# A nanobody against an AMMECR1 domain-containing protein

Target, an AMMECR1 domain-containing protein from Trichomonascaceae: MAVVGISGYAVYAFDVLVAHLEGRAPVTLAQCLAAVPGSPPLTGKSPLFVTWNTIAKDGDASLRGCIGTFQEEELESGVASYSLTAALEDPRFRPIQKRELPHLECGVTILKNFESAANPMDWEIGVHGIKGVFTHRGRRTSATFLPDVAVEQGWDKETTLVYLADKANAHPDSTISLTRYQGEKSAIRYEEYLDILKQIDARE

Starting nanobody (VHH): QVQLQESGGGLVQAGGSLRLSCAASGSVLSDNWMTWYRQAPGKQREWVATMSPDGETEYASSVEGRFTLSRDNAKNTVYLQMNSLKPEDTAVYYCNLTQENIAYWGQGTQVTVSS

A model of the two together, with the target as the first chain:
Amino acid sequence: MAVVGISGYAVYAFDVLVAHLEGRAPVTLAQCLAAVPGSPPLTGKSPLFVTWNTIAKDGDASLRGCIGTFQEEELESGVASYSLTAALEDPRFRPIQKRELPHLECGVTILKNFESAANPMDWEIGVHGIKGVFTHRGRRTSATFLPDVAVEQGWDKETTLVYLADKANAHPDSTISLTRYQGEKSAIRYEEYLDILKQIDARE
Amino acid sequence: QVQLQESGGGLVQAGGSLRLSCAASGSVLSDNWMTWYRQAPGKQREWVATMSPDGETEYASSVEGRFTLSRDNAKNTVYLQMNSLKPEDTAVYYCNLTQENIAYWGQGTQVTVSS
């Protein structure tokens, strides 16, 4: 599992939402990356997910919205689009309102290194997310788990595959084709985002 | 591949009605969240109405009582019945399907309500 750190991608995603709610243009991704030393450089197109969590007084995080894509997206437009989609257009939740901002954490997960697994066990807990395609009598279903799911749940590989099949509603006799991939996750809370935004504004 | 096709938009006088349709292919409606959004020129896209996989519906306050979601599982289609239309309802209406944290969007259908 990759260590969760701060990068300009999460700062940008946060400012996209804040700017939207305030009726202003967001800062650019380039400005955000320049303000956070060690941010990965722009790599063109990647699949990505944006996650919003609400942070309770006791520090517990709960999901507030999460939407993304396995399609290759330009990073600036993709992060901007999915920042807003996850915040405002996740049907499981009401749109995030301005008053919630102080309690939010924004996470950006960029996916990379997609590989066919040689067999269903050919992946590493804590390193890989998995996508399973289940086939029975010509019918296909699929499901995915992001890289941190098995670790957070405390599952071994066999248990993870059972839940993956359940998530896909796969027939018990299905054959499985597994793809493994990696995610680079960054996250930032509102107060840290504000500090970095001030730094960006001071440089202008 | 999941594809969504909206239809039923058009020009209508204030107080009139329209019925929008969103037909899905590549996914099953009753397993997923189906949502209508709308966007007027120069404005941000706003939520209109949502149907859960269980068929529970929820509406924005601006449309509650006037708009009704329904679905036809045999046709894999969601409908938005829009009654008592107002000029403020003028927008491009978008159908959204959310499956496993992935959002799919239709192309949009124009609704124009004349005063």
């Amino acid at each position: 599992m990759a260590v969760v750190g701060i990068s300009g991608y999460a700062v940008y995603a946060f400012d996209v939402l804040v700017a939207h709610l305030e009726g202003r243009a967001p800062v650019t991704l380039a400005q955000c990356l320049a303000a956070v030393p060690g941010s990965p450089p722009l790599t063109g197109k990647s699949p990505l997910f944006v996650t919003w969590n609400t942070i309770a007084k006791d520090g517990d995080a709960s999901l507030r919205g999460c939407i993304g894509t396995f399609q290759e997206e330009e990073l600036e437009s993709g992060v901007a689009s999915y920042s807003l989609t996850a915040a405002l257009e996740d049907p499981r939740f009401r749109p995030i309102q301005k008053r919630e901002l102080p309690h939010l954490e924004c996470g950006v997960t960029i996916l990379k290194n997609f590989e066919s697994a040689a067999n269903p066990m050919d992946w590493e807990i804590g390193v890989h997310g998995i996508k399973g395609v289940f086939t029975h009598r010509g019918r296909r279903t699929s499901a995915t788990f992001l890289p941190d799911v098995a670790v957070e749940q405390g599952w071994d590989k066999e248990t993870t595959l059972v839940y993956l099949a359940d998530k896909a509603n796969a027939h018990p006799d299905s054959t499985i084709s597994l793809t493994r991939y990696q995610g680079e996750k960054s996250a930032i809370r509102y107060e840290e985002y504000l500090d970095i935004l001030k730094q960006i504004d001071a440089r202008e | 591949q999941v594809q969504l096709q909206e239809s039923g938009g058009g020009l209508v006088q204030a107080g009139g009605s329209l019925r929008l349709s969103c037909a899905a292919s590549g996914s099953v409606l009753s397993d997923n969240w189906m949502t209508w959004y709308r966007q007027a020129p120069g404005k941000q896209r706003e939520w209109v109405a949502t149907m859960s996989p269980d068929g529970e519906t929820e509406y924005a306050s601006s449309v509650e009582g006037r708009f009704t979601l329904s679905r036809d599982n045999a046709k894999n289609t969601v409908y938005l019945q829009m009654n008592s239309l107002k000029p403020e309802d003028t927008a491009v209406y978008y159908c959204n399907l959310t499956q496993e944290n992935i959002a799919y969007w239709g192309q949009g259908t124009q609704v124009t309500v004349s005063s």

Residues are numbered sequentially along each chain, not by an antibody scheme. All structures and binding effects here came from computational prediction, not from laboratory tests.

The site combined target strand residues F49, C66 and G68, loop residues F70, P91 and R92, and helix residues H20 and E89. The binder's CDR3 lay against the strands and loops, its W33 rested on target P91 and R92, and its framework met the helix residues. A script made each variant from the best design so far.

## CDR3 and the residues facing target P91

The first variant combined T to I at position 35 with I to S at position 102, which pushed predicted binding downward. Binder T35, in CDR1, had grazed target P91, while I102, in CDR3, had packed against target F49 and F70. No reliable pose emerged. Serine offers aromatic rings little nonpolar surface, but either substitution could have been responsible.

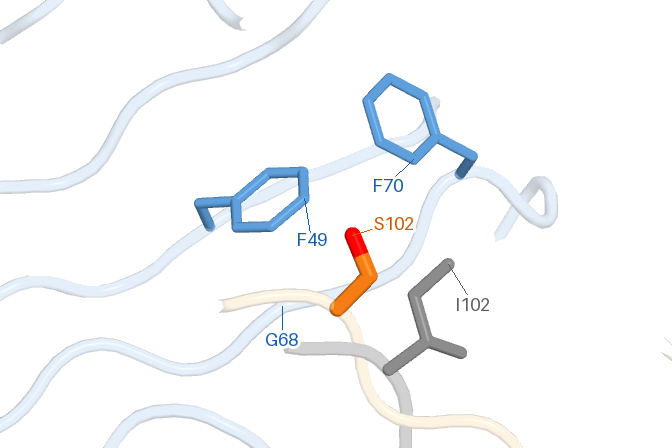
I to S at position 102 near target F49, G68 and F70, with the old side chain gray, the new one orange and target residues blue. In every panel, a dashed line is a polar contact in that particular model; some don't hold up in repeat predictions, and the text doesn't count them.

The variant with S to D at position 52 outperformed the best design so far in predicted binding and was carried forward. Neither residue at this CDR2 position made a lasting contact with the target, so the contacts did not explain the gain.

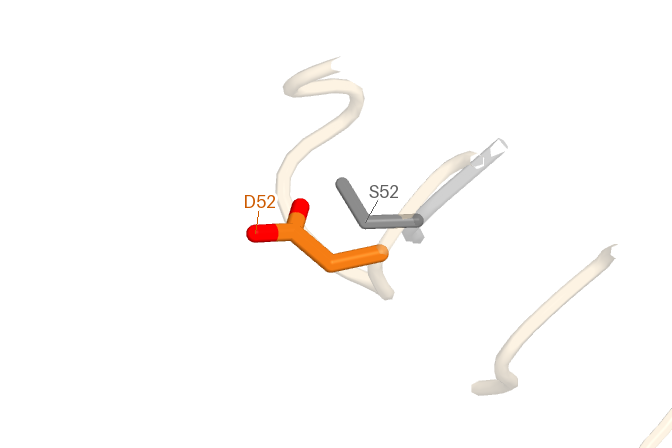
S to D at position 52, with no target residue close enough to be drawn.

Together, T to I at position 50 and E to T at position 100 were predicted to be highly detrimental to binding. Binder T50, in CDR2, had only brushed target P91, but E100, in CDR3, had packed against target K167 and formed a salt bridge with it. The variant had no dependable pose. Threonine cannot pair charges with lysine, a plausible cost, although position 50 may also have contributed.

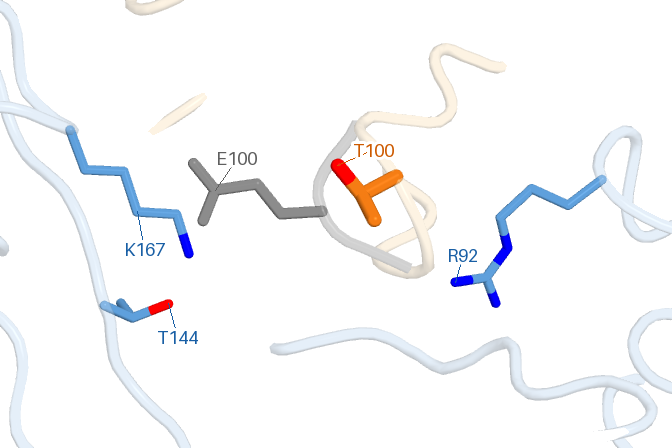
E to T at position 100, with target R92, T144 and K167.

Under N to S at position 101, modelled binding was essentially unaffected, and the substitution was not kept. Both residues packed on target F49 and C66, hydrogen bonded to R92 and paired backbone to backbone with G68. Serine added a hydrogen bond to the target's C66 backbone, with no clear net benefit.

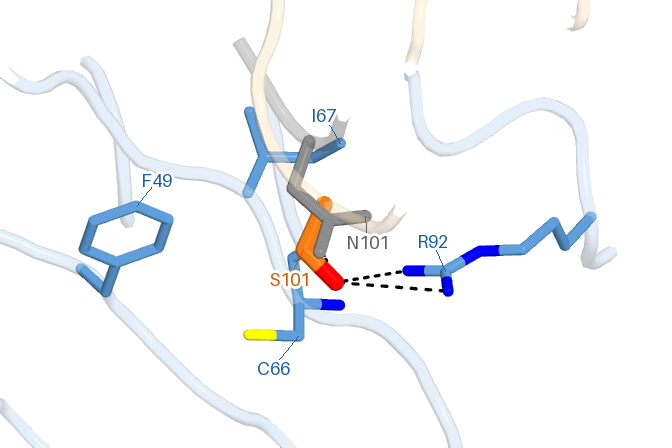
N to S at position 101, with target F49, C66, I67 and R92.

Following T to I at position 35 and I to Y at position 102, predicted affinity decreased sharply. No trustworthy pose was found. Tyrosine may have been too large for isoleucine's place against target F49 and F70. However, this variant shared I35 with the first, so a problem beside target P91 could account for both.

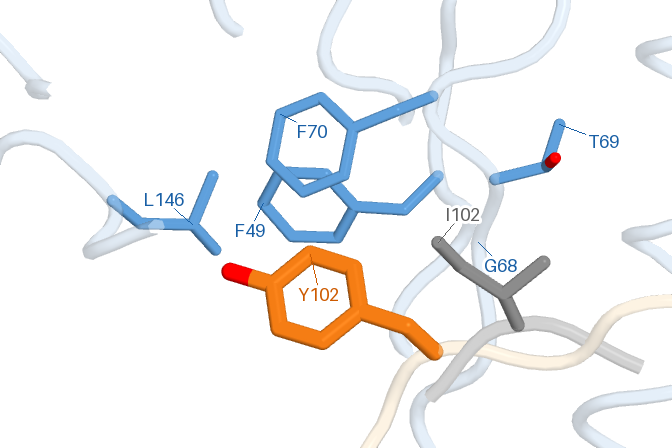
I to Y at position 102, with target F49, G68, T69, F70 and L146.

Pairing N to S at position 101 with I to V at position 102 pushed predicted binding upward, and both were carried forward. Binder S101 again bonded to the target's C66 backbone, V102 kept the packing on target F49 and F70, and binder A103 gained a backbone hydrogen bond with target G68. Since serine alone had been neutral, the gain probably came from valine or the combination, perhaps by letting CDR3 settle against the strand.

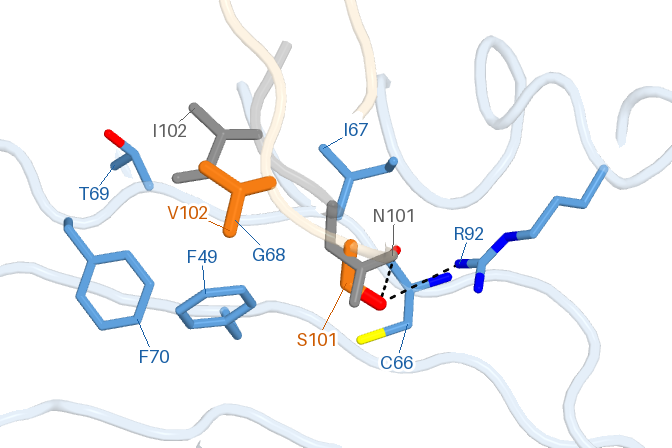
N to S at position 101 and I to V at position 102, with target F49, C66, G68, F70 and R92.

## Target K167, the strand around C66, and P91

The variant with E to Y at position 100 fell far short of the best design so far in computed binding. Tyrosine still packed against target K167, but the salt bridge was gone. This single substitution suggested that packing could not replace glutamate's negative charge.

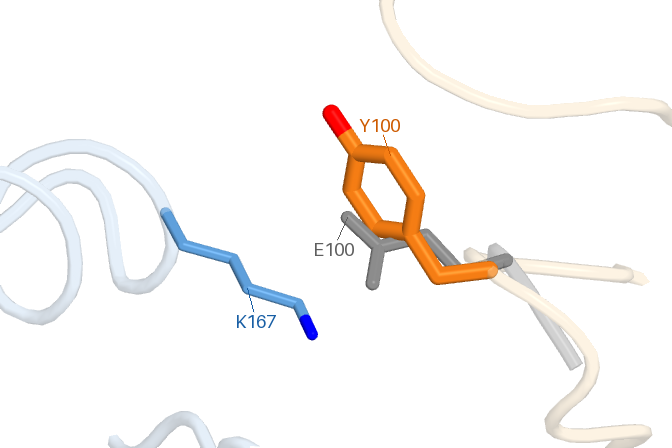
E to Y at position 100, with target K167.

S to K at position 101 was likewise predicted to be very harmful to binding. Lysine kept the packing on target F49 and C66 and the backbone pairing with G68, but lost the hydrogen bonds to R92 and the C66 backbone. It also brought a positive charge near that arginine. Hydrogen bonds gained from binder Q1 to target Q71 and binder Q44 to target H20 evidently did not compensate.

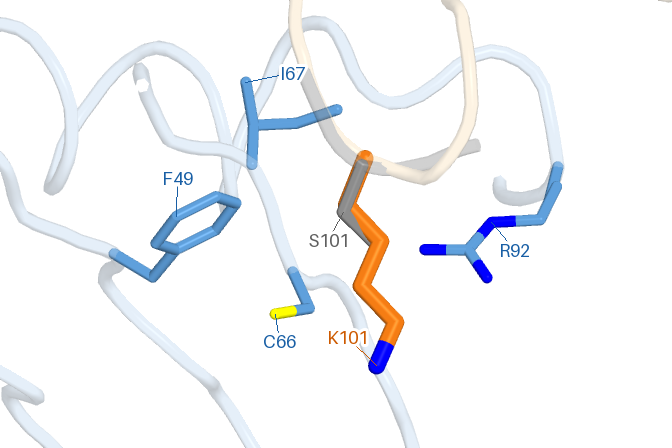
S to K at position 101, with target F49, C66, I67 and R92.

Under T to F at position 35 and S to F at position 101, modelled binding was much worse. The complex could not be placed with confidence. Aromatic rings replaced small polar groups beside target P91 and C66, so crowding at either spot was plausible, as was the loss of serine's hydrogen bonding.

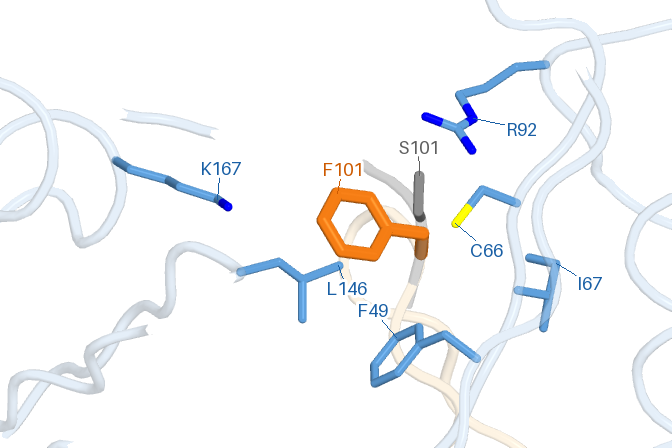
S to F at position 101, with target F49, C66, R92, L146 and K167.

Predicted affinity dropped steeply after S to I at position 101. Isoleucine held the backbone pairing with target G68 and extended the packing from F49 and C66 to L146, yet lost the hydrogen bonds to R92 and the C66 backbone. Extra nonpolar contact seemed a poor trade for them.

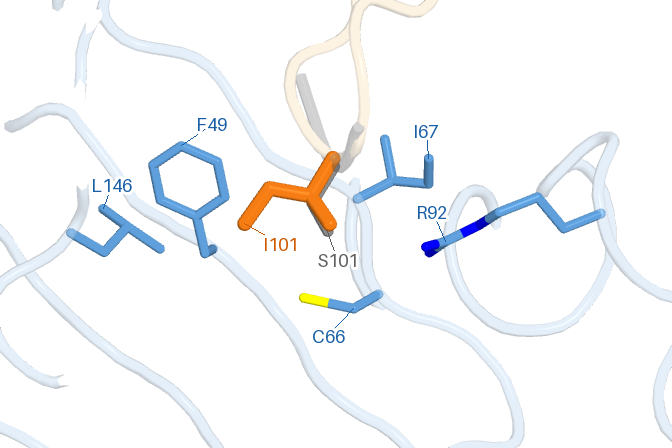
S to I at position 101, with target F49, C66, R92 and L146.

T to F at position 50 drove predicted binding far downward. Threonine had made only marginal contact with target P91, and phenylalanine left no credible pose. A position that hardly touches the target may still lack room for a ring.

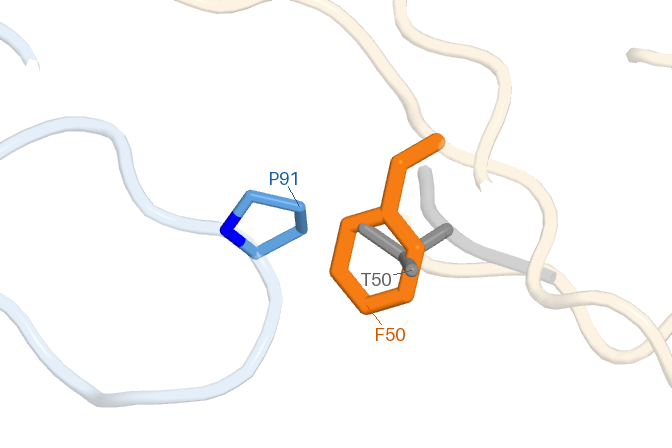
T to F at position 50, with target P91.

The variant with S to T at position 101 badly underperformed the best design so far in predicted binding. Although threonine retains a hydroxyl, no convincing pose remained. Its extra methyl group, branching next to the backbone, may not have fitted where serine met target C66 and R92. Asparagine, tolerated earlier, branches farther out.

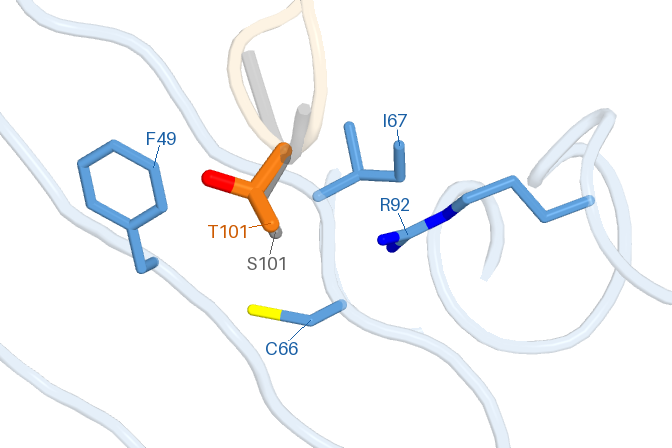
S to T at position 101, with target F49, C66, I67 and R92.

## CDR1 and CDR3 along the target's strands

L to T at position 29, in CDR1, was predicted to benefit binding and was carried forward. Leucine had made no steady contact, whereas threonine lightly touched target K167. Binder S27 gained a hydrogen bond to target S142, while the backbone bond between binder A103 and target G68 disappeared. The smaller, more polar residue may have helped CDR1 approach the target.

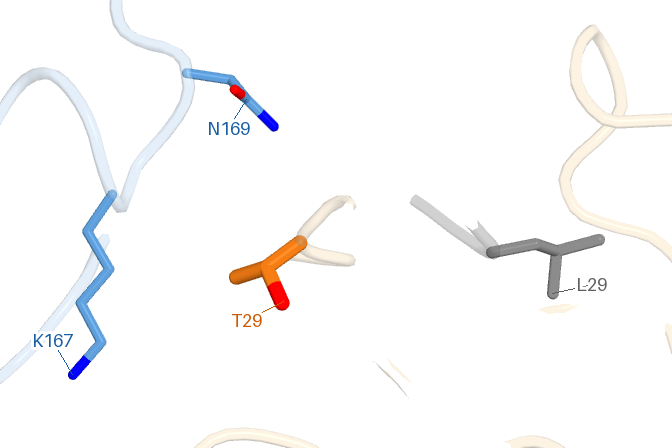
L to T at position 29, with target K167 and N169 and the old binder laid onto the new pose.

Under T to S at position 98 and E to R at position 100, computed binding was far worse. Binder T98 had packed on target P91 and E100 had paired with target K167, but the variant gave no reliable pose. Arginine would be expected to repel that lysine, consistent with the earlier losses on replacing glutamate, though the smaller residue at 98 may have mattered too.

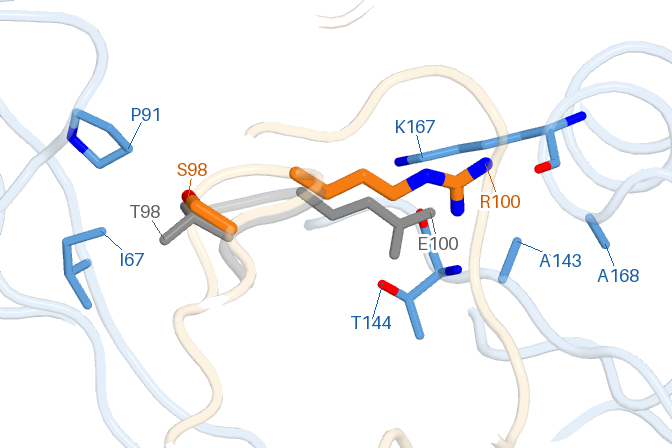
E to R at position 100 and T to S at position 98, with target P91, A143, T144 and K167 and the variant laid onto the earlier design's pose.

Following N to A at position 32 and V to I at position 102, predicted affinity increased, and both were kept. Position 32 had no steady contact before or after, and the restored isoleucine packed on target F49 and F70 as valine had. The contact changes lay in CDR1: binder S27 shifted its hydrogen bond to the backbone of target S142, the V28 backbone bonded to target N169, and T29 packed on target A143. Alanine may have reshaped that loop, but neither substitution was tested alone.

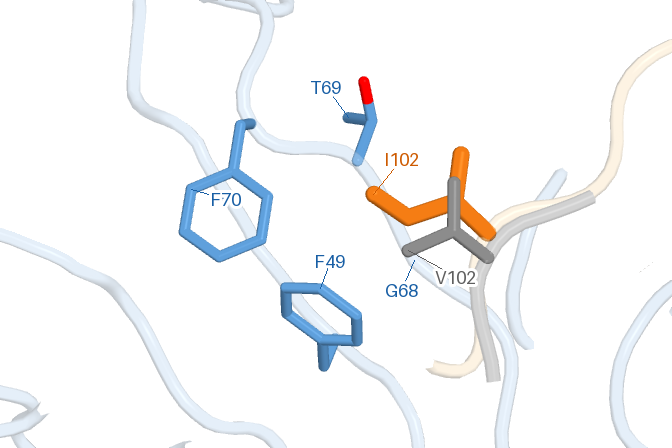
V to I at position 102, with target F49, G68, T69 and F70.

Combining N to L at position 96 with S to K at position 101 pushed predicted binding strongly downward. The faint contact of binder position 96 moved from target P91 to E89, and binder Y37 lost its hydrogen bond to the E89 backbone. Lysine reached target L146 but again gave up the bonds to R92 and the C66 backbone. It had been costly alone, so leucine's share was unclear.

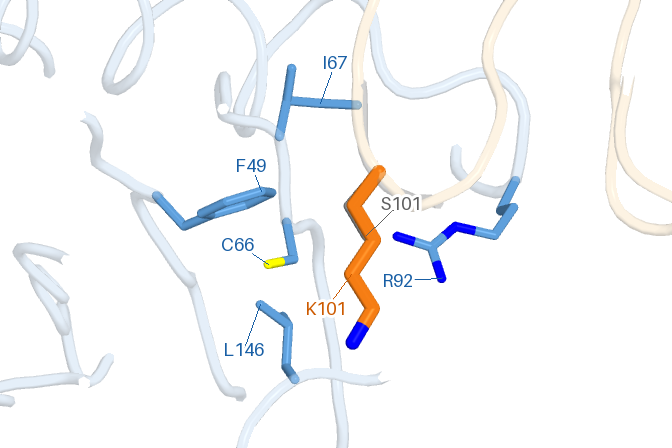
S to K at position 101, with target F49, C66, R92 and L146.

## The whole interface

The best design overall carried L to T at position 29, N to A at 32, S to D at 52 and N to S at 101, with isoleucine back at 102. It had a confidently modelled interface and far better predicted binding than the start.

Final nanobody: QVQLQESGGGLVQAGGSLRLSCAASGSVTSDAWMTWYRQAPGKQREWVATMDPDGETEYASSVEGRFTLSRDNAKNTVYLQMNSLKPEDTAVYYCNLTQESIAYWGQGTQVTVSS

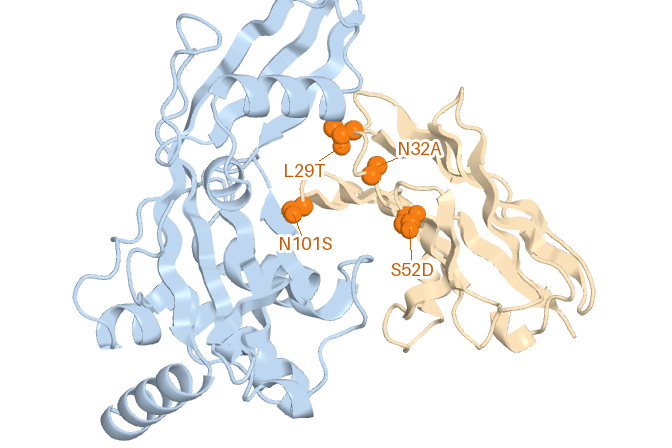
The final complex, with the target pale blue, the binder pale orange and side chains that differ from the start as orange spheres.

The predictions favored a CDR3 with glutamate at 100, pairing with target K167 and hydrogen bonding to T144. At 101 they favored serine or asparagine, bonding to target R92 while the backbone paired with G68. At 102, isoleucine or valine suited target F49 and F70.

Around this core, binder W33 and T98 covered target P91, binder Y37, R45 and W105 held target E89, and binder W47 and E58 met target R94. CDR1 engaged target S142, A143, K167 and N169, with binder D31 also forming a salt bridge to K167. The preferred design had small residues at 29 and 32 and aspartate at 52.

The predictions argued against removing the negative charge at 100, placing lysine, threonine or hydrophobic residues at 101, and putting phenylalanine at 50. Larger hydrophobic residues at 35, and serine or tyrosine at 102, also fared poorly, but only ever appeared alongside another substitution.